The problem at this site on the alanine and proline rich membrane protein of the Mycobacterium simiae complex is its mixed chemistry. Nonpolar and aromatic side chains share a helical surface with hydroxyls and acids, and an antibody Fv must cover one kind without leaving the other short of polar partners.

Target sequence: MGLLAVATSSRQVFDAGSRYLSTKLAEQPATPPDLAAAIQKLANIYQQLAIDYLAEAPDSETNPLIRAGTDAHTTIEGLCK

Starting Fv: VH: QVQLVQSGAEVKKPGSSVKVSCKASGGNSKLPFVSWVRQAPGQGLEWMGWIIPVFGVTNYAQKFQGRVIITADESSNTAYMELNSLKSEDTAVYYCAKEDDDDIPLTVLDGVFYFAIWGQGTMVTVSS VL: DIVLTQTPLSLPVSLGDQASISCRSSQSLSGGPLKNSLHWYLQKPGQSPKLLIYKVSNRASGVPDRFSGSGSGTDFTLKISRVEAEDLGVYFCSQGTLDLPVTFGAGTKLELK

Here is the predicted structure of the unmutated complex.
């Protein structure tokens, strides 16, 4: 029960994070298109991370997603300046 | 320059409850991911749980499940830890802690976290 | 839960000595969801813990170069190349992931002989 089971906290976090980003984007329809695309990309990465962590995917699958998420976040920060 | 400022020391009787506050101030004073850790006198560190307020997700250590409630008020950048049914062994310093990154999407990407910023601690003494 | 075993529990030193503290985890932290989840904290007398090293080998902001972390698998080490008076206190290793309870080692007290 306390081991690496399928209904993990990381899945809950990433699912909730994706929904948070999607909701924020929907609440702000005037968001510039390049910022909106970056936010949607990050929300999609969160959804894929939820799947991959639930499936115990190898580092070869999760590392590119983590890098892509970091890049999307950097893009978002740059556009919000 | 973010600081976590906790509420003051408390003396409690067995069977009562305590609620400790943790307010982020200075710098970019947000609480996107907050943990609570306690330390009994002369002892090591014991994690109690964490909250990600904007995601509405909490996680509690099994030892405290049913007795601890961790909440947050995003409008005031304040997190709370409530511990119920206090016993003498709950006498400890209670800390809140967070990562140094205030951007929650980046903070959780690799699923690994650590405590870069700690509150000053709140002594809770449980005695009759 | 991941158990972290620190050795030694007490480390008497003279100022200027090299110090080395070991942390052994009950599970490998080298891959999967547990990868790089090992961190080090220093608690000086009367103070809150402070982050020294995160994700095995990364120094936190403001941490001097004399501190270094290394390791893989189940075996991790914190080294202090030249101990100074402000380095005295209790050192904790810790592991932290979203999926498992956060755990700490019992601590290593770095103290003068």
């Amino acid at each position: 029960m306390g081991l690496l089971a399928v209904a993990t906290s990381s899945r809950q976090v990433f699912d909730a994070g994706s929904r948070y980003l999607s909701t924020k984007l929907a609440e702000q329809p005037a968001t510039p298109p390049d910022l909106a695309a970056a936010i949607q990309k990050l929300a999609n990465i969160y959804q894929q991370l939820a799947i991959d962590y639930l499936a115990e995917a190898p580092d070869s699958e999760t590392n590119p997603l983590i890098r892509a998420g970091t890049d999307a976040h950097t893009t978002i920060e740059g556009l919000c300046k | 320059q973010v600081q976590l400022v906790q509420s003051g020391a408390e003396v409690k009787k067995p069977g009562s409850s305590v609620k400790v506050s943790c307010k982020a101030s200075g710098g970019n004073s947000k609480l996107p991911f907050v943990s609570w850790v306690r330390q009994a006198p002369g002892q090591g560190l014991e994690w109690m749980g964490w909250i990600i307020p904007v995601f509405g997700v909490t996680n509690y250590a099994q030892k405290f499940q049913g007795r601890v409630i961790i909440t947050a008020d995003e409008s005031s950048n304040t997190a709370y830890m409530e511990l119920n049914s206090l016993k003498s062994e709950d006498t400890a310093v209670y800390y809140c802690a967070k990562e140094d990154d205030d951007d929650i999407p980046l903070t959780v990407l690799d699923g690994v976290f650590y405590f870069a910023i700690w509150g000053q601690g709140t002594m809770v003494t449980v005695s009759s | 839960d991941i158990v972290l075993t620190q050795t030694p529990l007490s480390l008497p030193v003279s100022l200027g000595d090299q110090a080395s503290i070991s942390c052994r985890s009950s599970q490998s932290l080298s891959g999967g969801p547990l990868k790089n989840s090992l961190h080090w904290y220093l608690q000086k007398p009367g103070q809150s813990p402070k982050l020294l090293i995160y994700k095995v080998s990364n120094r936190a902001s403001g941490v001097p170069d004399r501190f270094s972390g290394s390791g893989s698998g189940t075996d991790f080490t914190l080294k202090i190349s030249r101990v100074e008076a402000e380095d005295l206190g209790v050192y904790f290793c810790s592991q932290g992931t979203l999926d498992l309870p956060v755990t700490f080692g019992a601590g290593t007290k770095l103290e003068l002989k």

All structures and binding outcomes here are computational estimates, and none has been measured. Numbering runs sequentially along each chain. Binder residues are marked heavy or light, and each design mutates the running best, initially the starting Fv.

Q: If we swap in heavy F55T + heavy L106Y, does the binder hold the target any differently?

A: Yes, its predicted hold is far weaker. Heavy F55 in CDR-H2 lies against target V13, A16, G17, Y20 and Y46, while heavy L106 in CDR-H3 meets target H73. The variant has no reliable pose. Threonine probably cannot cover the ring's patch, but either mutation could be responsible.

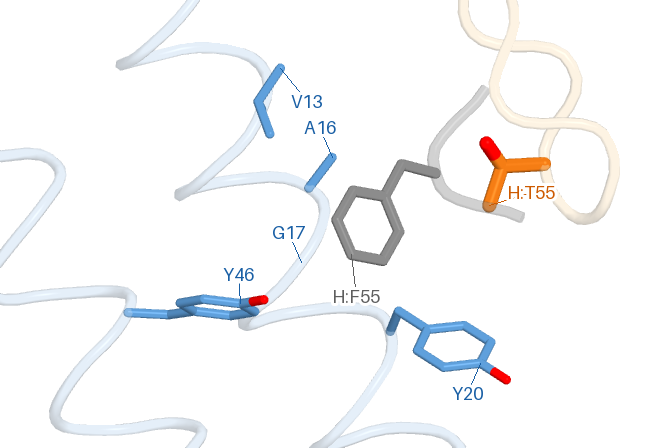
Heavy F55T laid onto the earlier pose by target V13, Y20 and Y46, with the old side chain gray, the new orange and target residues blue. Dashes in these pictures mark polar contacts in a single prediction; the text follows the consensus of the predictions, so the two can differ.

Q: How does heavy D110W + light D99N stack up against the running best?

A: Behind it in predicted binding. Light D99 in CDR-L3 hydrogen-bonds to target T8, S10 and the S9 and S10 backbone; asparagine keeps only a bond to S10 and touches V6. Heavy W110 merely grazes target T70, and light K35 loses its salt bridge to target D59. The lost polar contacts may explain the drop.

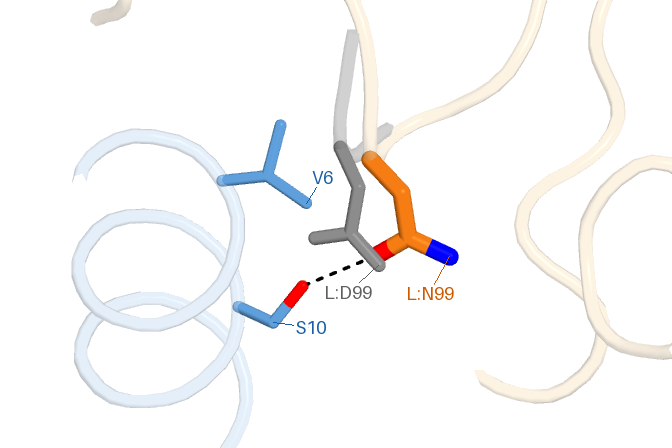
Light D99N by target V6 and S10, with the old binder laid onto the new pose.

Q: Might you tell me if light G31Q makes this a weaker binder?

A: Not weaker, just about equivalent in the prediction. Neither glycine nor glutamine at this CDR-L1 position makes lasting contact with the target.

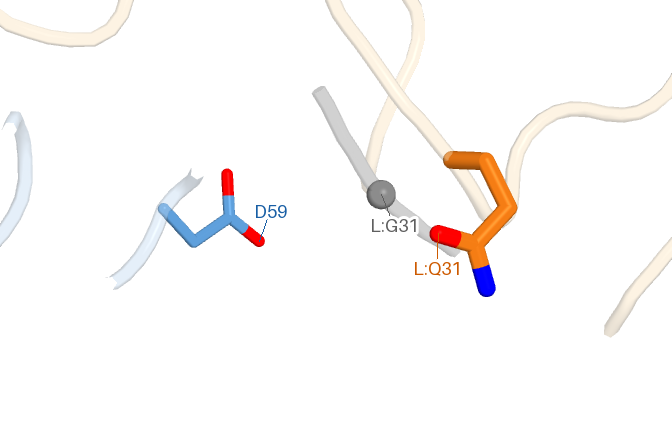
Light G31Q with target D59.

Q: Does heavy F55M + light L100M damage the interface?

A: Yes, predicted binding suffers. Heavy M55 keeps target A16 and G17 but gives up V13, Y20 and Y46, while light M100 gains a contact with target V6. A flexible nonpolar chain seems a poor substitute for the broad ring, though the mutations are not separated.

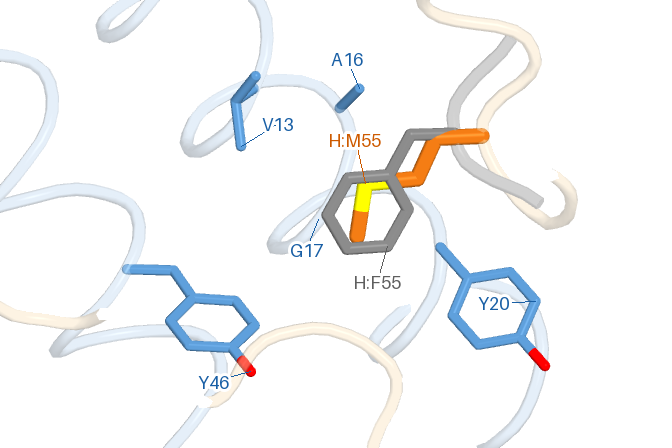
Heavy F55M with target V13, A16, G17, Y20 and Y46.

Q: Is it correct that heavy D103I + light G32Q outperforms the running best?

A: No, predicted performance is on par. Isoleucine gives up heavy D103's hydrogen bond to target H73, but also removes a negative charge near target E77. Light Q32 rests against target D59 and hydrogen-bonds to N63. Gains and losses may cancel.

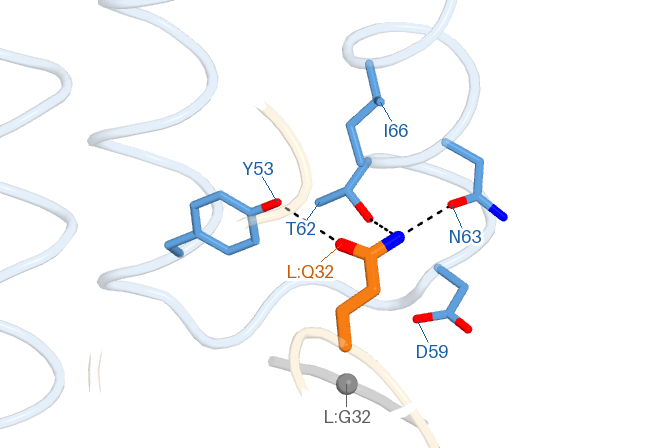
Light G32Q with target D59, N63 and their neighbours.

Q: With heavy P105N + heavy L109P, does the binder's hold change?

A: Yes, it is predicted to be much weaker. Heavy L109 sits against target Y46, I66 and G69, and proline keeps only G69. Heavy N105 just brushes target H73, which heavy L106 no longer covers. Proline has less reach and no backbone NH, so it may both strip packing and distort CDR-H3, although asparagine could share the blame.

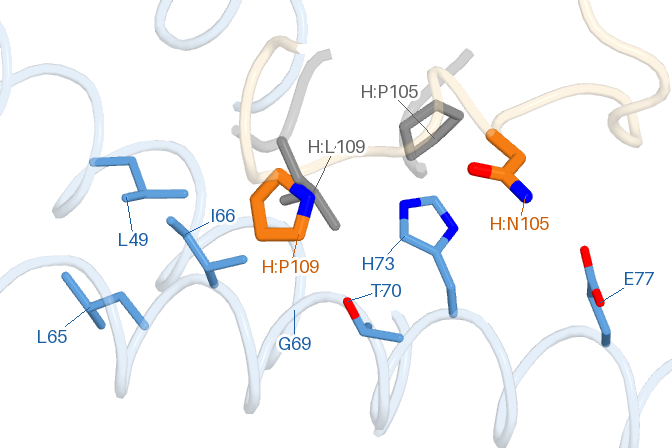
Heavy L109P and heavy P105N with target I66, G69 and H73.

Q: How does heavy F55E + light S30N compare with the running best?

A: It falls behind in predicted binding. Heavy E55 forms a salt bridge with target R19, but of the ring's contacts it retains only A16, and the pose shifts. Light position 30 stays clear of the target. A charge pair apparently does not repay the lost nonpolar cover.

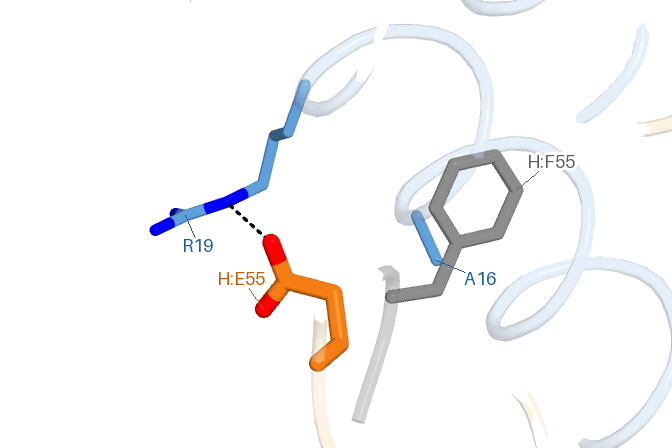
Heavy F55E by target A16 and R19, with the old binder laid onto the new pose.

Q: Is the binder weaker with heavy V54L + heavy V108I?

A: Not weaker; it is predicted to be stronger and becomes the running best. Heavy L54 meets target Y20 as valine did, and heavy I108 grazes target V13 as well as F14. Heavy D103 also no longer sits close to target E77. Slightly larger nonpolar side chains may fill the space better, but neither can be credited alone.

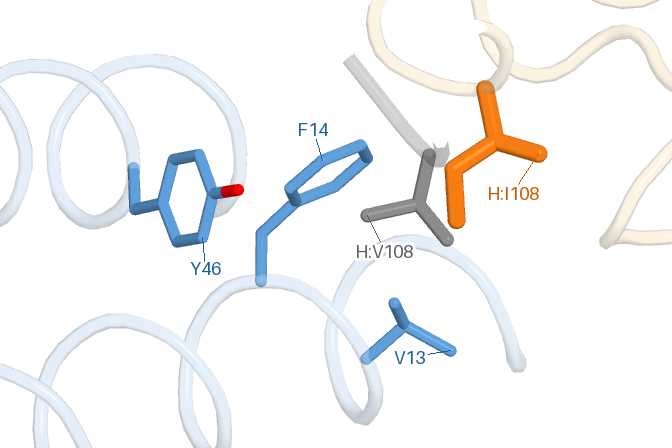
Heavy V108I with target V13, F14 and Y46.

Q: Would you say heavy P105Q harms the interface?

A: Yes, binding is expected to suffer. In the running best, the backbone of heavy P105 hydrogen-bonds to target Y46. Glutamine loses that bond and instead bonds to and lies against target H73. Other contacts appear, including heavy I108 against target F14 and Y46, so the contacts explain the decline only in part.

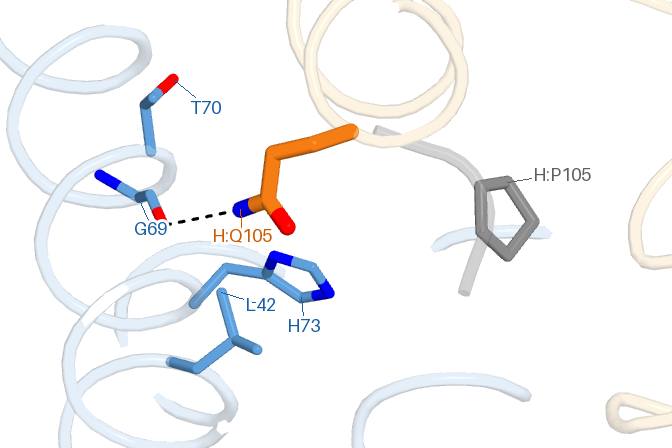
Heavy P105Q by target T70 and H73, with the old binder laid onto the new pose.

Q: Does heavy L106S outperform the running best?

A: No, it underperforms badly in the prediction, and no dependable pose emerges. This single mutation removes the leucine resting on target H73. Leucine probably supplies nonpolar cover or loop support that small, polar serine cannot.

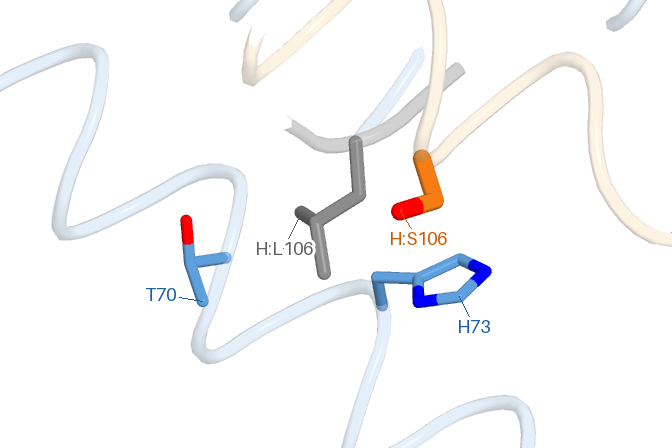
Heavy L106S with target T70 and H73.

Q: If we swap in heavy P105F, does the binder hold on differently?

A: Yes, it is predicted to hold on better, and this becomes the running best. Phenylalanine keeps the backbone hydrogen bond to target Y46 and adds packing against Y20, L21 and Y46, although heavy F55 lets go of Y46. The ring likely suits this aromatic, nonpolar patch, which glutamine did not engage.

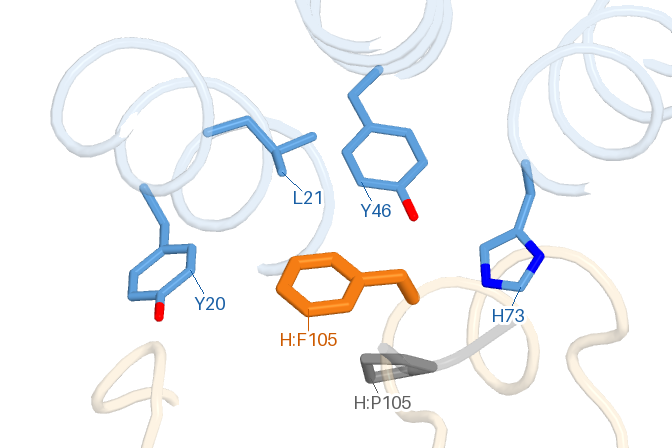
Heavy P105F with target Y20, L21, Y46 and H73.

Q: Where does heavy V57E + heavy L109Y stand against the running best?

A: Far behind in predicted binding, with no trustworthy pose. Heavy V57 lies on target Q12 and V13, and heavy L109 on target Y46, I66 and G69. A charge beside V13 could be costly, as could a bulky ring in leucine's place.

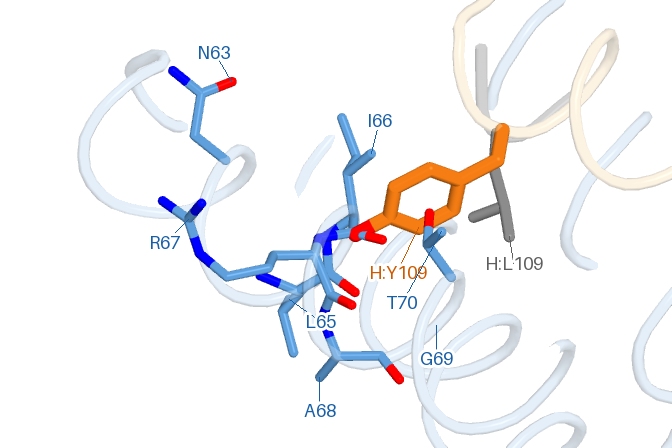
Heavy L109Y laid onto the earlier pose by target I66, G69 and T70.

Q: Could you tell me if heavy D110E + light G32E weakens the binder?

A: It is predicted to be stronger, in fact, and becomes the running best. Heavy position 110 has no steady target contact before or after. Light E32 loses glycine's backbone hydrogen bond to target D59 and only skims D59 and N63. Heavy W50, heavy N59 and light D99 all regain contact with target S9, suggesting an indirect benefit that the mutated residues' own contacts do not explain.

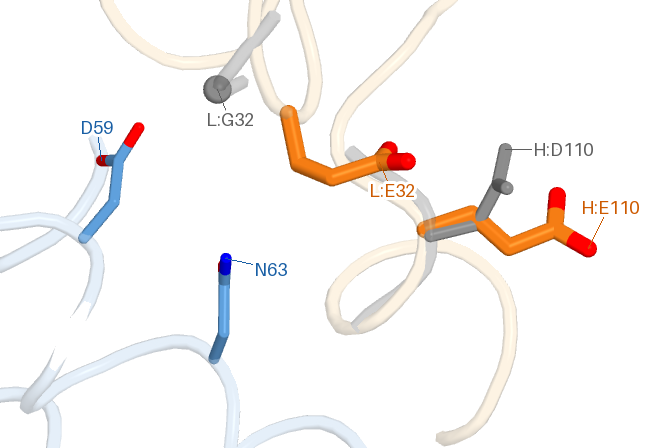
Light G32E and heavy D110E with target D59 and N63.

Q: Does light D99H damage the interface?

A: No, predicted binding holds about level. Histidine loses aspartate's bonds to the backbone of target S9 and S10, but keeps a hydrogen bond to S10 and leans on V6 and Y53. New packing may offset the lost bonds, so a negative charge seems dispensable here.

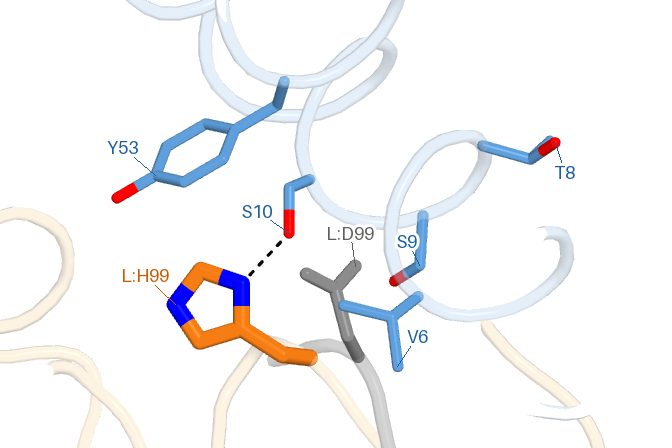
Light D99H with target V6, S9, S10 and Y53.

Q: Is it correct that heavy F105S + heavy L106S beats the running best?

A: No, it is predicted to do far worse and has no credible pose. The serines replace the ring on target Y20, L21 and Y46 and the leucine on target H73. Heavy L106S was already severe alone, so the added cost of heavy F105S is unknown.

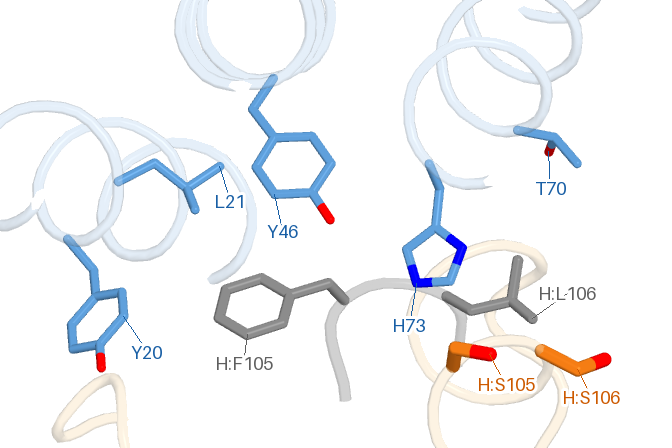
Heavy F105S and heavy L106S laid onto the earlier pose by target Y20, L21, Y46 and H73.

Q: With light L98E, does the binder hold the target any differently?

A: Not really; its predicted hold is much as before. Glutamate keeps leucine's contacts with target S10 and V13 but loses F14. Its methylene groups may provide enough packing while the charge stays exposed.

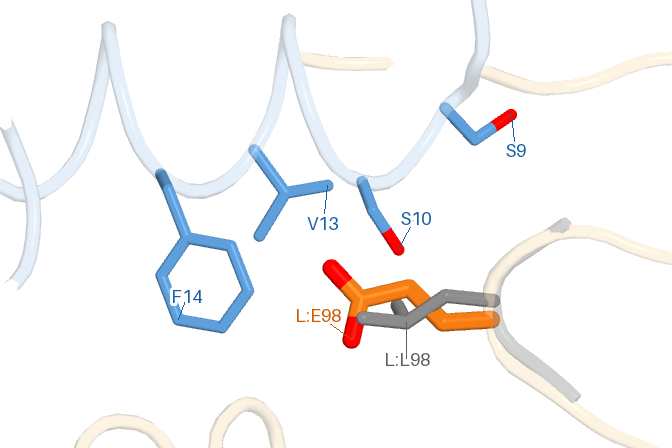
Light L98E with target S9, S10, V13 and F14.

The best design overall carries heavy V54L + heavy P105F + heavy V108I + heavy D110E + light G32E. It is predicted to bind far better than the starting Fv, with a confidently modelled interface.

Final Fv: VH: QVQLVQSGAEVKKPGSSVKVSCKASGGNSKLPFVSWVRQAPGQGLEWMGWIIPLFGVTNYAQKFQGRVIITADESSNTAYMELNSLKSEDTAVYYCAKEDDDDIFLTILEGVFYFAIWGQGTMVTVSS VL: DIVLTQTPLSLPVSLGDQASISCRSSQSLSGEPLKNSLHWYLQKPGQSPKLLIYKVSNRASGVPDRFSGSGSGTDFTLKISRVEAEDLGVYFCSQGTLDLPVTFGAGTKLELK

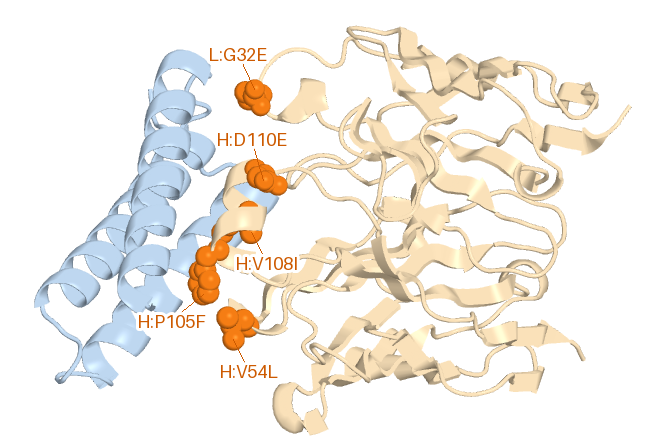
The final complex, with the target pale blue, the binder pale orange and side chains that differ from the start as orange spheres.

The predictions favor broad nonpolar cover from the heavy chain. That means phenylalanine at heavy 55 over target V13, A16, G17 and Y20, and another at heavy 105 against target Y20, L21 and Y46. They favor leucine at heavy 106 on target H73 and at heavy 109 by target F14, Y46, I66 and G69, with aliphatic support from heavy L54, V57 and I108. At the polar edge, heavy N59 and light D99 supply hydrogen bonds to target S9 and S10, though histidine also serves at light 99. The glutamates at heavy 110 and light 32 are favored as a pair, for unclear reasons, while light 31 and 98 tolerate the polar replacements tried.

The predictions argue against small or polar residues at heavy 105 and 106. Less certainly, because those mutations came in pairs, they argue against giving up the ring at heavy 55, putting proline or tyrosine at heavy 109, or placing an acid at heavy 57. On this target, a new salt bridge or hydrogen bond is not expected to be reason enough to disturb the nonpolar core.